The target is an RCK N-terminal domain-containing protein from Sulfurospirillum, and the sequence used here may be a single domain of it. The binding site is a largely helical surface on which leucine, isoleucine and alanine side chains lie among lysines and other polar residues.

Target sequence: MIIIGHPLIPFKPLYRVMKSEDIKKTKPNSTILIDIKNTKLLLFSKAQNINFALHVNSLKDACLANAIGAKYIIVDKFISKKVQHLATEYLFDSKILLQINSDHDIEKVAKKLIDGVIYKKSIL

Starting design, a 65-residue minibinder: MRRGRGGTRRERRERREERKRLSQAAADEFLRRLSRLYAEDPNPPDSEVDDLADALADKLEEINQ

Co-folded model of the target and the binder:
Amino acid sequence: MIIIGHPLIPFKPLYRVMKSEDIKKTKPNSTILIDIKNTKLLLFSKAQNINFALHVNSLKDACLANAIGAKYIIVDKFISKKVQHLATEYLFDSKILLQINSDHDIEKVAKKLIDGVIYKKSIL
Amino acid sequence: MRRGRGGTRRERRERREERKRLSQAAADEFLRRLSRLYAEDPNPPDSEVDDLADALADKLEEINQ
Repeated sequence: MIIIGHPLIPFKPLYRVMKSEDIKKTKPNSTILIDIKNTKLLLFSKAQNINFALHVNSLKDACLANAIGAKYIIVDKFISKKVQHLATEYLFDSKILLQINSDHDIEKVAKKLIDGVIYKKSIL
Repeated sequence: MRRGRGGTRRERRERREERKRLSQAAADEFLRRLSRLYAEDPNPPDSEVDDLADALADKLEEINQ
């Protein structure tokens, strides 16, 4: 299980980015978090071979995110089980991360067959 | 192709890999069309972008059935 943002587990930070000019302000080899509706930035990131993550709220957007090559697909608790099932069935290369706020949520996720979790505070 | 008619483990793996290749090709076409759209209009209507995304979603559903 992938765990991002836990103090005992080393991680590369995720940087929320709104425009391509801001990518140069992120650390090398970091992953950027893009709004899926920001298709201009998505296109730029693909052209520059930049790792990106997308927060999605639907199965449709999860499929799109995987197809366009997101490294991580970030979901809330309400769709995480359905998205992970789809990811397993369709052989997603993208990893499904449940956004969490506390260690209590890790125990719940450990009982599910989900790829990982991300602490909201680890998004810079 | 039909679920339950997958044959051997090797044949099932090969079909999954083929669906993956087809999905990547569909995504590449989407990215090409999106790039053309931005080249023609730096601020394209949301409906045009949504139409391209819907076309990709439809194709992915077709590939994975």

All structures and changes in binding described here come from a computational assessment of predicted interfaces, and none is measured.

In the starting design, helix 1 of the binder lays A27, F30, L31, L34 and S35 across a target surface formed by T39, L43, K46, A67 and I68. At one end of this stretch, binder Y38 meets target T39 and K40, and at the other, binder R16 and K20 reach target loop residues L91 and D93. Helix 2 presents V49, D54, L56, A57, L60 and N64 to target T39, K60, C63, L64, A67 and Y90. Each trial is made on the running best, initially this design, and is compared with it.

## Trial 1: S35I + N64V

S35I + N64V is predicted to diminish binding greatly. In the running best, binder S35 rests against target L43 and binder N64 against target Y90. With valine and isoleucine in place, the binder cannot be positioned reliably. Both are β-branched and may fit these helical sites poorly, but their effects cannot be separated, and neither is kept.

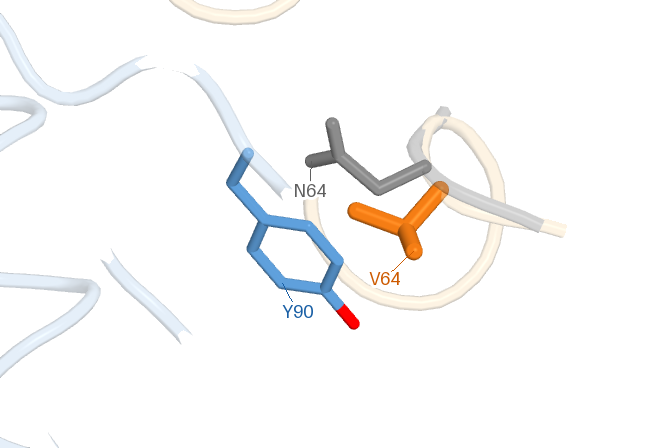
N64V beside target Y90, with the variant overlaid on the earlier design's pose, the old side chain in gray, the new one in orange and the target residue in blue. Only one of the repeated predictions is pictured each time, with dashes for its possible hydrogen bonds; a bond that most other predictions lack is treated as absent in the text.

## Trial 2: N64D

N64D is computed to be unfavorable and is dropped. Aspartate lies against target Y90 as asparagine does. Because the two side chains are nearly the same size, the likely cost is the negative charge, which is hard to shield from water beside an aromatic ring.

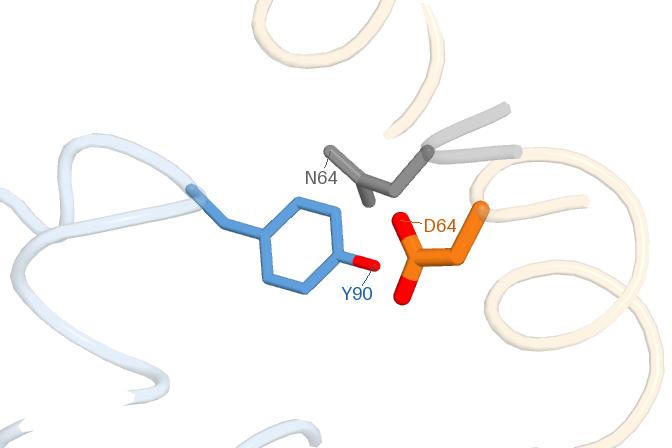
Binder substitution N64D next to target Y90.

## Trial 3: Q24K + L56Q

The Q24K + L56Q variant is predicted to bind far more weakly and is discarded. Binder Q24 only grazes target A67, whereas binder L56 makes a hydrophobic contact with target L64. The variant has no dependable bound arrangement. A polar amide in place of a leucine-to-leucine contact is a plausible cause, although the added lysine may contribute.

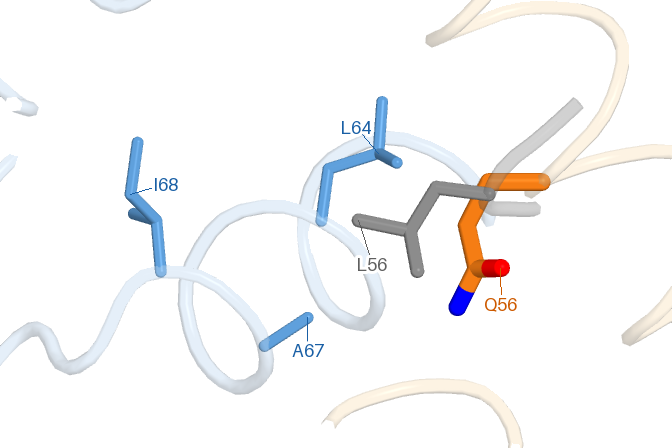
L56Q with target L64, A67 and I68.

## Trial 4: R16W + D54Y

R16W + D54Y is computed to be strongly unfavorable, leaving the running best unchanged. Beforehand, binder R16 lies against target L91 and binder D54 forms a salt bridge with target K60. Afterward, the binder's placement is uncertain. Tyrosine cannot supply the charge for that bridge, and either new ring may be too bulky for its site.

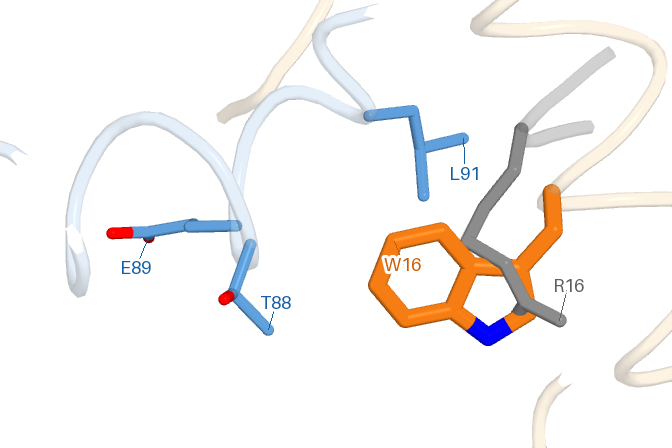
R16W near target T88, E89 and L91.

## Trial 5: Y38I

Y38I alone is predicted to diminish binding sharply. Binder Y38, late in helix 1, sits against target T39 and K40 and hydrogen-bonds to T39 and the K40 backbone. With isoleucine, no convincing complex emerges. The shorter side chain has neither ring nor hydroxyl, suggesting that tyrosine anchors this end of the helix through packing and hydrogen bonding. Y38 stays.

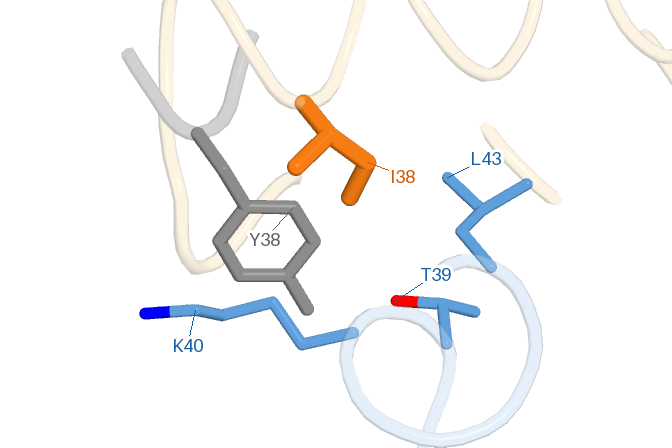
Y38I with target T39, K40 and L43.

## Trial 6: K20F

With K20F, the binder is predicted to bind much more weakly. Binder K20 pairs with target D93 in a salt bridge, while the phenylalanine variant has no well-defined position on the target. An uncharged ring is a poor partner for a carboxylate, so the lost charge pair probably matters. Lysine is retained.

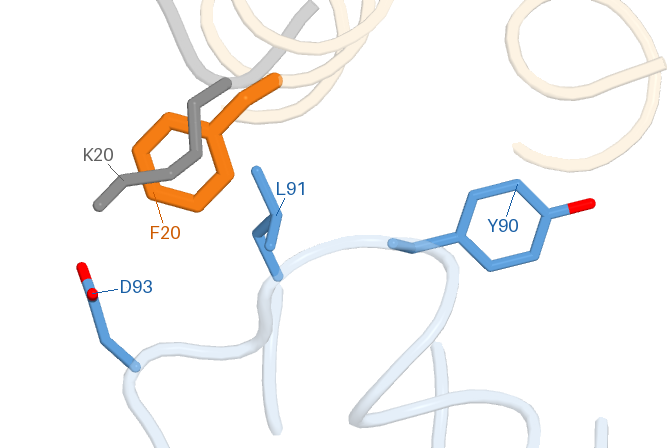
K20F beside target Y90, L91 and D93.

## Trial 7: Y38L + L56F

Y38L + L56F is computed to be highly unfavorable and is set aside. Leucine cannot reproduce the hydrogen bonds from binder Y38 to target T39 and K40, and phenylalanine adds bulk where binder L56 meets target L64. The new contacts cannot be assigned reliably. Given trial 5, losing tyrosine could suffice, so the effect of L56F remains open.

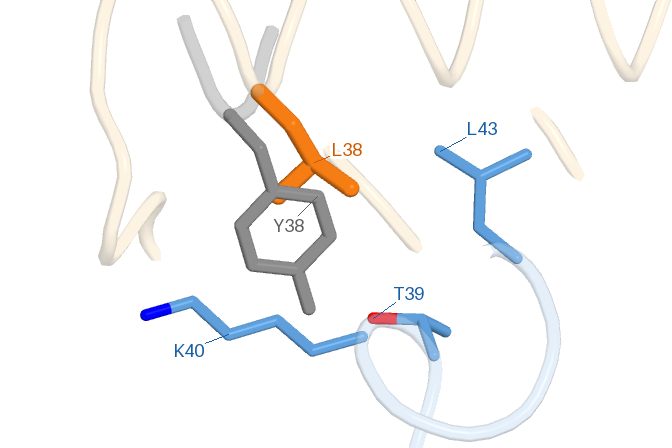
Y38L alongside target T39, K40 and L43.

## Trial 8: K20V + L34M

K20V + L34M is predicted to diminish binding severely and is not kept. Valine removes the charge that pairs with target D93, and methionine replaces the binder leucine seated against target T39 and L43. The resulting complex is poorly defined. The outcome agrees with trial 6 on the value of the salt bridge but says little about methionine alone.

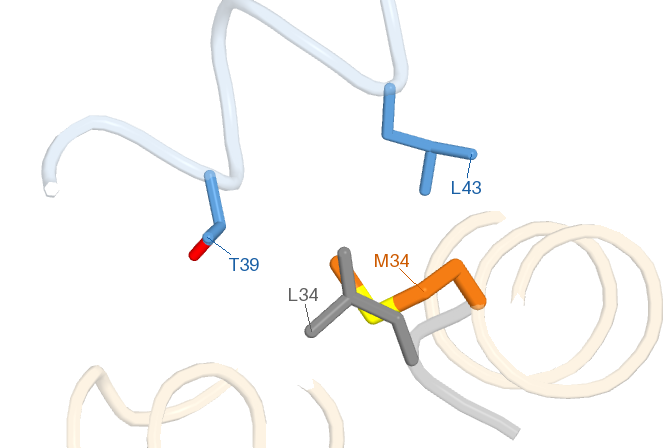
L34M with target T39 and L43.

## Trial 9: A27V + Y38F

The A27V + Y38F variant is predicted to bind far more weakly and is rejected. Binder A27 fits against target A67, where valine may be crowded. Phenylalanine preserves the ring of binder Y38 but lacks the hydroxyl for hydrogen bonding to target T39 and K40. No trustworthy bound structure results, and either substitution could be responsible.

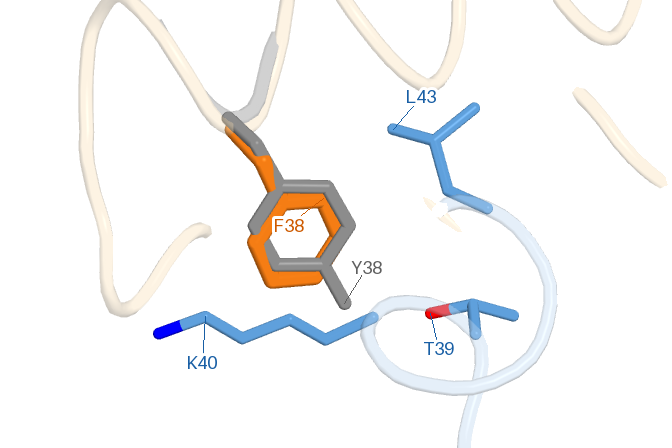
Y38F with target T39, K40 and L43, the variant superimposed on the earlier design's pose.

## Trial 10: Y38L + A39R

Y38L + A39R is computed to be very unfavorable, and the starting design remains the running best. Binder A39 has no persistent contact with the target, whereas binder Y38 engages target T39 and K40. The variant cannot be placed with confidence. Loss of tyrosine is the simplest explanation, although an effect of arginine is not excluded.

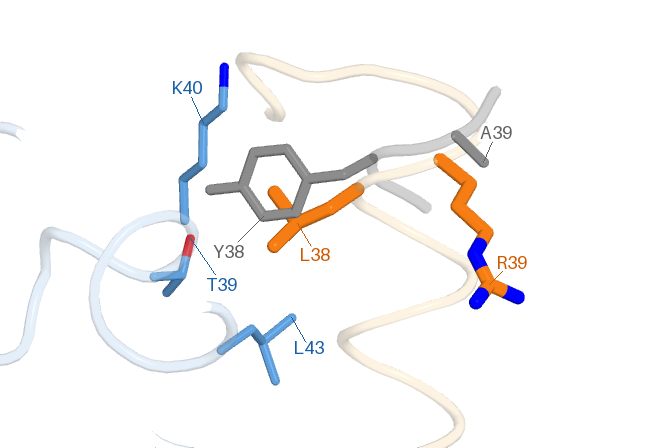
Y38L + A39R near target T39, K40 and L43.

## Trial 11: D50Q + N64M

D50Q + N64M is predicted to boost binding, and the variant becomes the running best. Binder D50 only brushes target K37, and Q50 makes no lasting contact. Binder M64 keeps the packing against target Y90, extends to target C63 and forms a backbone hydrogen bond to Y90. Binder A27 also gains contact with target I68.

A long, flexible, nonpolar side chain may span C63 and Y90 in a way that the shorter asparagine, aspartate and valine cannot. The contacts thus point toward methionine, but its contribution is not isolated from that of D50Q.

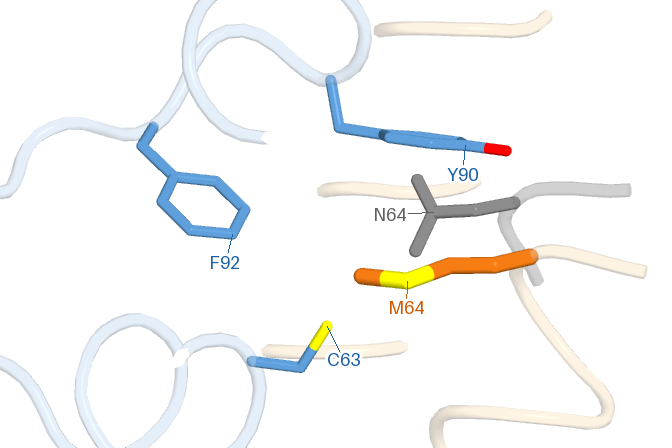
N64M among target C63, Y90 and F92.

## Trial 12: L60Q

L60Q is predicted to diminish binding greatly, so leucine stays. Binder L60, on helix 2, nestles against target C63, L64 and A67, whereas glutamine retains only the A67 contact. This nonpolar patch probably offers an amide little compensation for leaving water, and it loses much of its hydrophobic cover.

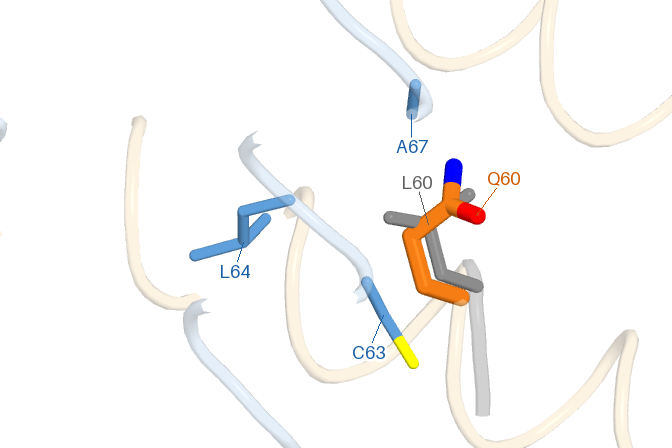
L60Q facing target C63, L64 and A67.

## Trial 13: V49P

V49P is computed to be favorable and is carried forward. Proline touches target T39 just as valine does, and the gains appear elsewhere: the backbone of binder loop residue P42 hydrogen-bonds to target K40, and binder D58 forms a salt bridge with target K60. Proline is often tolerated early in a helix, and here it may settle helix 2 and the preceding loop into a more suitable position. The local contact alone does not explain the result.

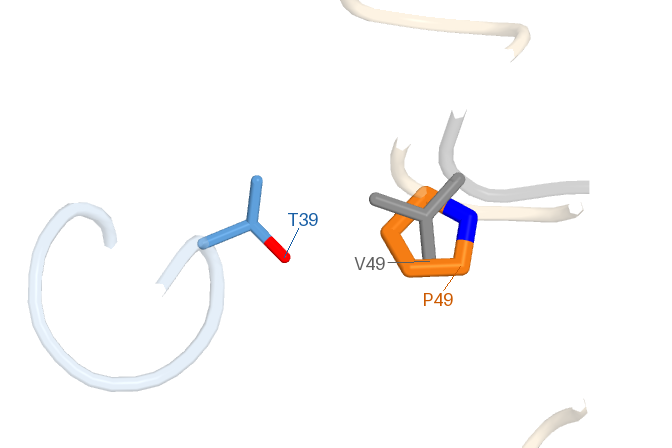
V49P next to target T39.

## Trial 14: D58P

The D58P variant is predicted to bind much more weakly and is discarded. The salt bridge from binder D58 to target K60 disappears, and proline makes no steady contact in its place. Binder L60 also loses target L64, although binder L31 gains target L43. Position 58 lies well inside helix 2, where proline cannot donate the usual backbone hydrogen bond, so helix distortion probably compounds the lost charge pair.

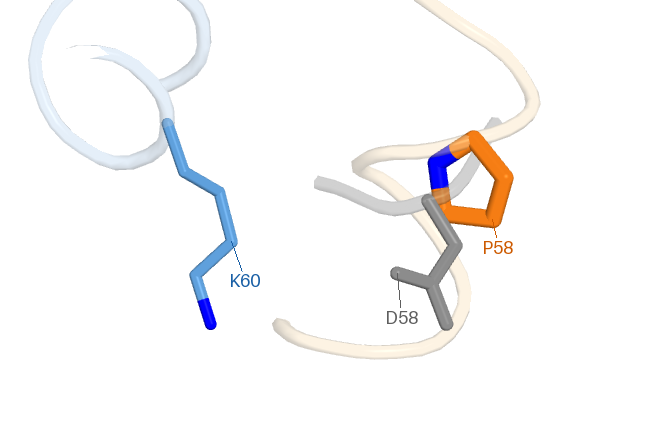
D58P with target K60.

## Trial 15: L34Q + L60D

L34Q + L60D is computed to be strongly unfavorable, and both leucines are retained. Binder L34 covers target T39 and L43, and binder L60 covers target C63, L64 and A67. The variant has no reliable binding mode. Polar or charged groups probably disrupt the hydrophobic face of each helix, in line with trial 12, though the share of each substitution is unknown.

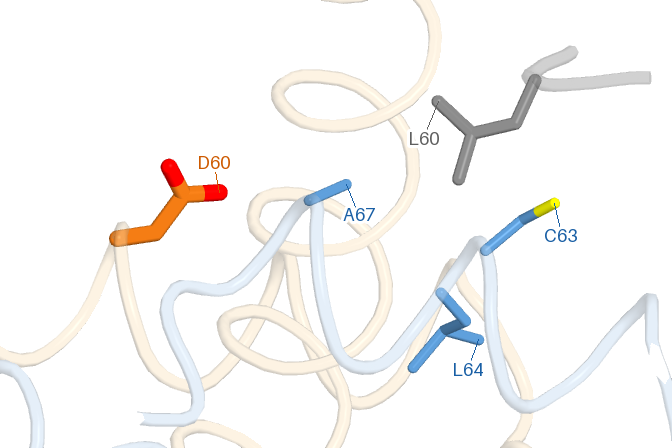
L60D with target C63, L64 and A67, the variant overlaid on the earlier design's pose.

## Trial 16: L31F + A53L

The L31F + A53L variant is predicted to bind more tightly and becomes the running best. Binder L31 lies against target K46, and phenylalanine keeps that contact while reaching target L42 and I68. Binder A53 scarcely reaches target L64, whereas leucine settles against target I36 and T39. Elsewhere, binder F30 gains target L42, and binder K20 adds a hydrogen bond to the backbone of target L91. Contacts from binder A27 to target I68 and from binder L60 to target C63 are lost.

The larger side chains appear to fill previously unused hydrophobic space, outweighing those losses. Neither is tested alone, so the gain belongs to the pair.

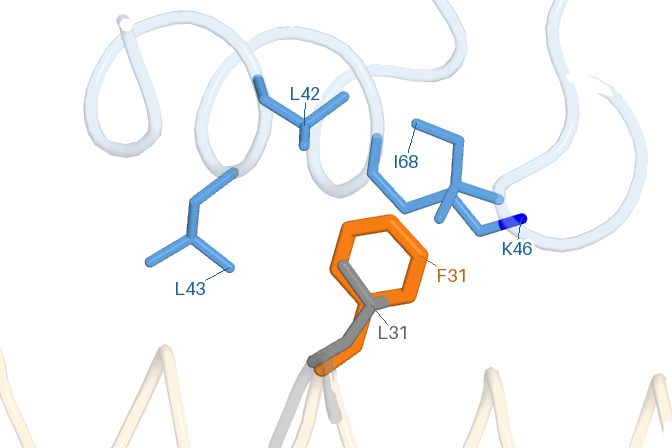
L31F among target L42, L43, K46 and I68.

## Trial 17: R10A

R10A is predicted to leave binding essentially unchanged and is not adopted. Neither arginine nor alanine at this helix 1 position makes a sustained contact with the target, which plausibly accounts for the neutral result.

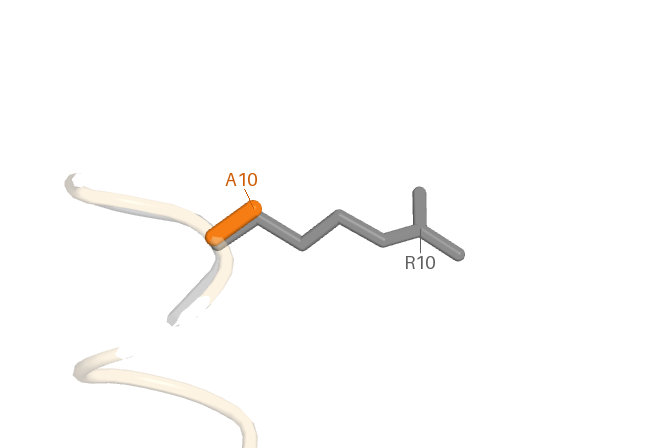
R10A, with no target residue near enough to be drawn.

## The final design

The overall best is the design from trial 16, which carries L31F + V49P + D50Q + A53L + N64M. It is predicted to bind far more tightly than the starting design, and its interface is modelled with confidence.

Final sequence: MRRGRGGTRRERRERREERKRLSQAAADEFFRRLSRLYAEDPNPPDSEPQDLLDALADKLEEIMQ

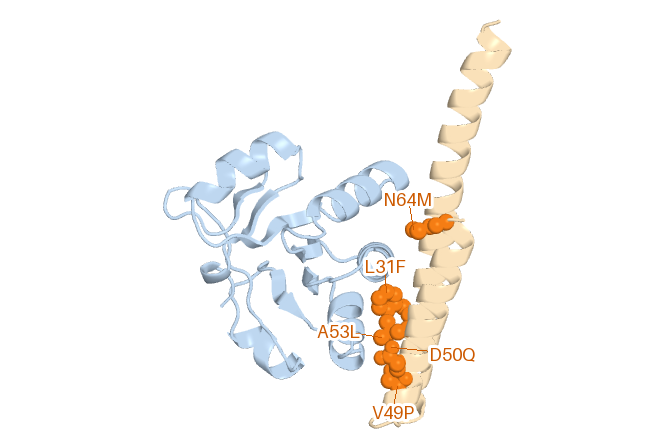
The whole final complex, with the target in pale blue, the binder in pale orange and the side chains that differ from the start as orange spheres.

## What the target wants from a binder

The predictions favor a broad hydrophobic face spread over both binder helices. On helix 1, aromatic F30 and F31 cover target L42 and I68, flanked by binder A27 on target A67 and binder L34 on target T39 and L43. On helix 2, leucines at 53, 56 and 60 cover target I36, T39, L64 and A67, and a flexible methionine at 64 reaches target C63 and Y90. Among these binder residues, L60 has the most direct support, since the evidence for F31, L53 and M64 comes from paired substitutions.

Around this face, the predictions favor matched polar groups: tyrosine at binder position 38 for target T39 and K40, lysine at 20 for target D93, and aspartates at 54 and 58 for target K60. Proline is favored at binder position 49, early in helix 2, but strongly disfavored at 58, within it. The other changes to avoid, on these predictions, are removing binder Y38 or K20, making the interface leucines polar or charged, and placing a short acidic side chain against target Y90.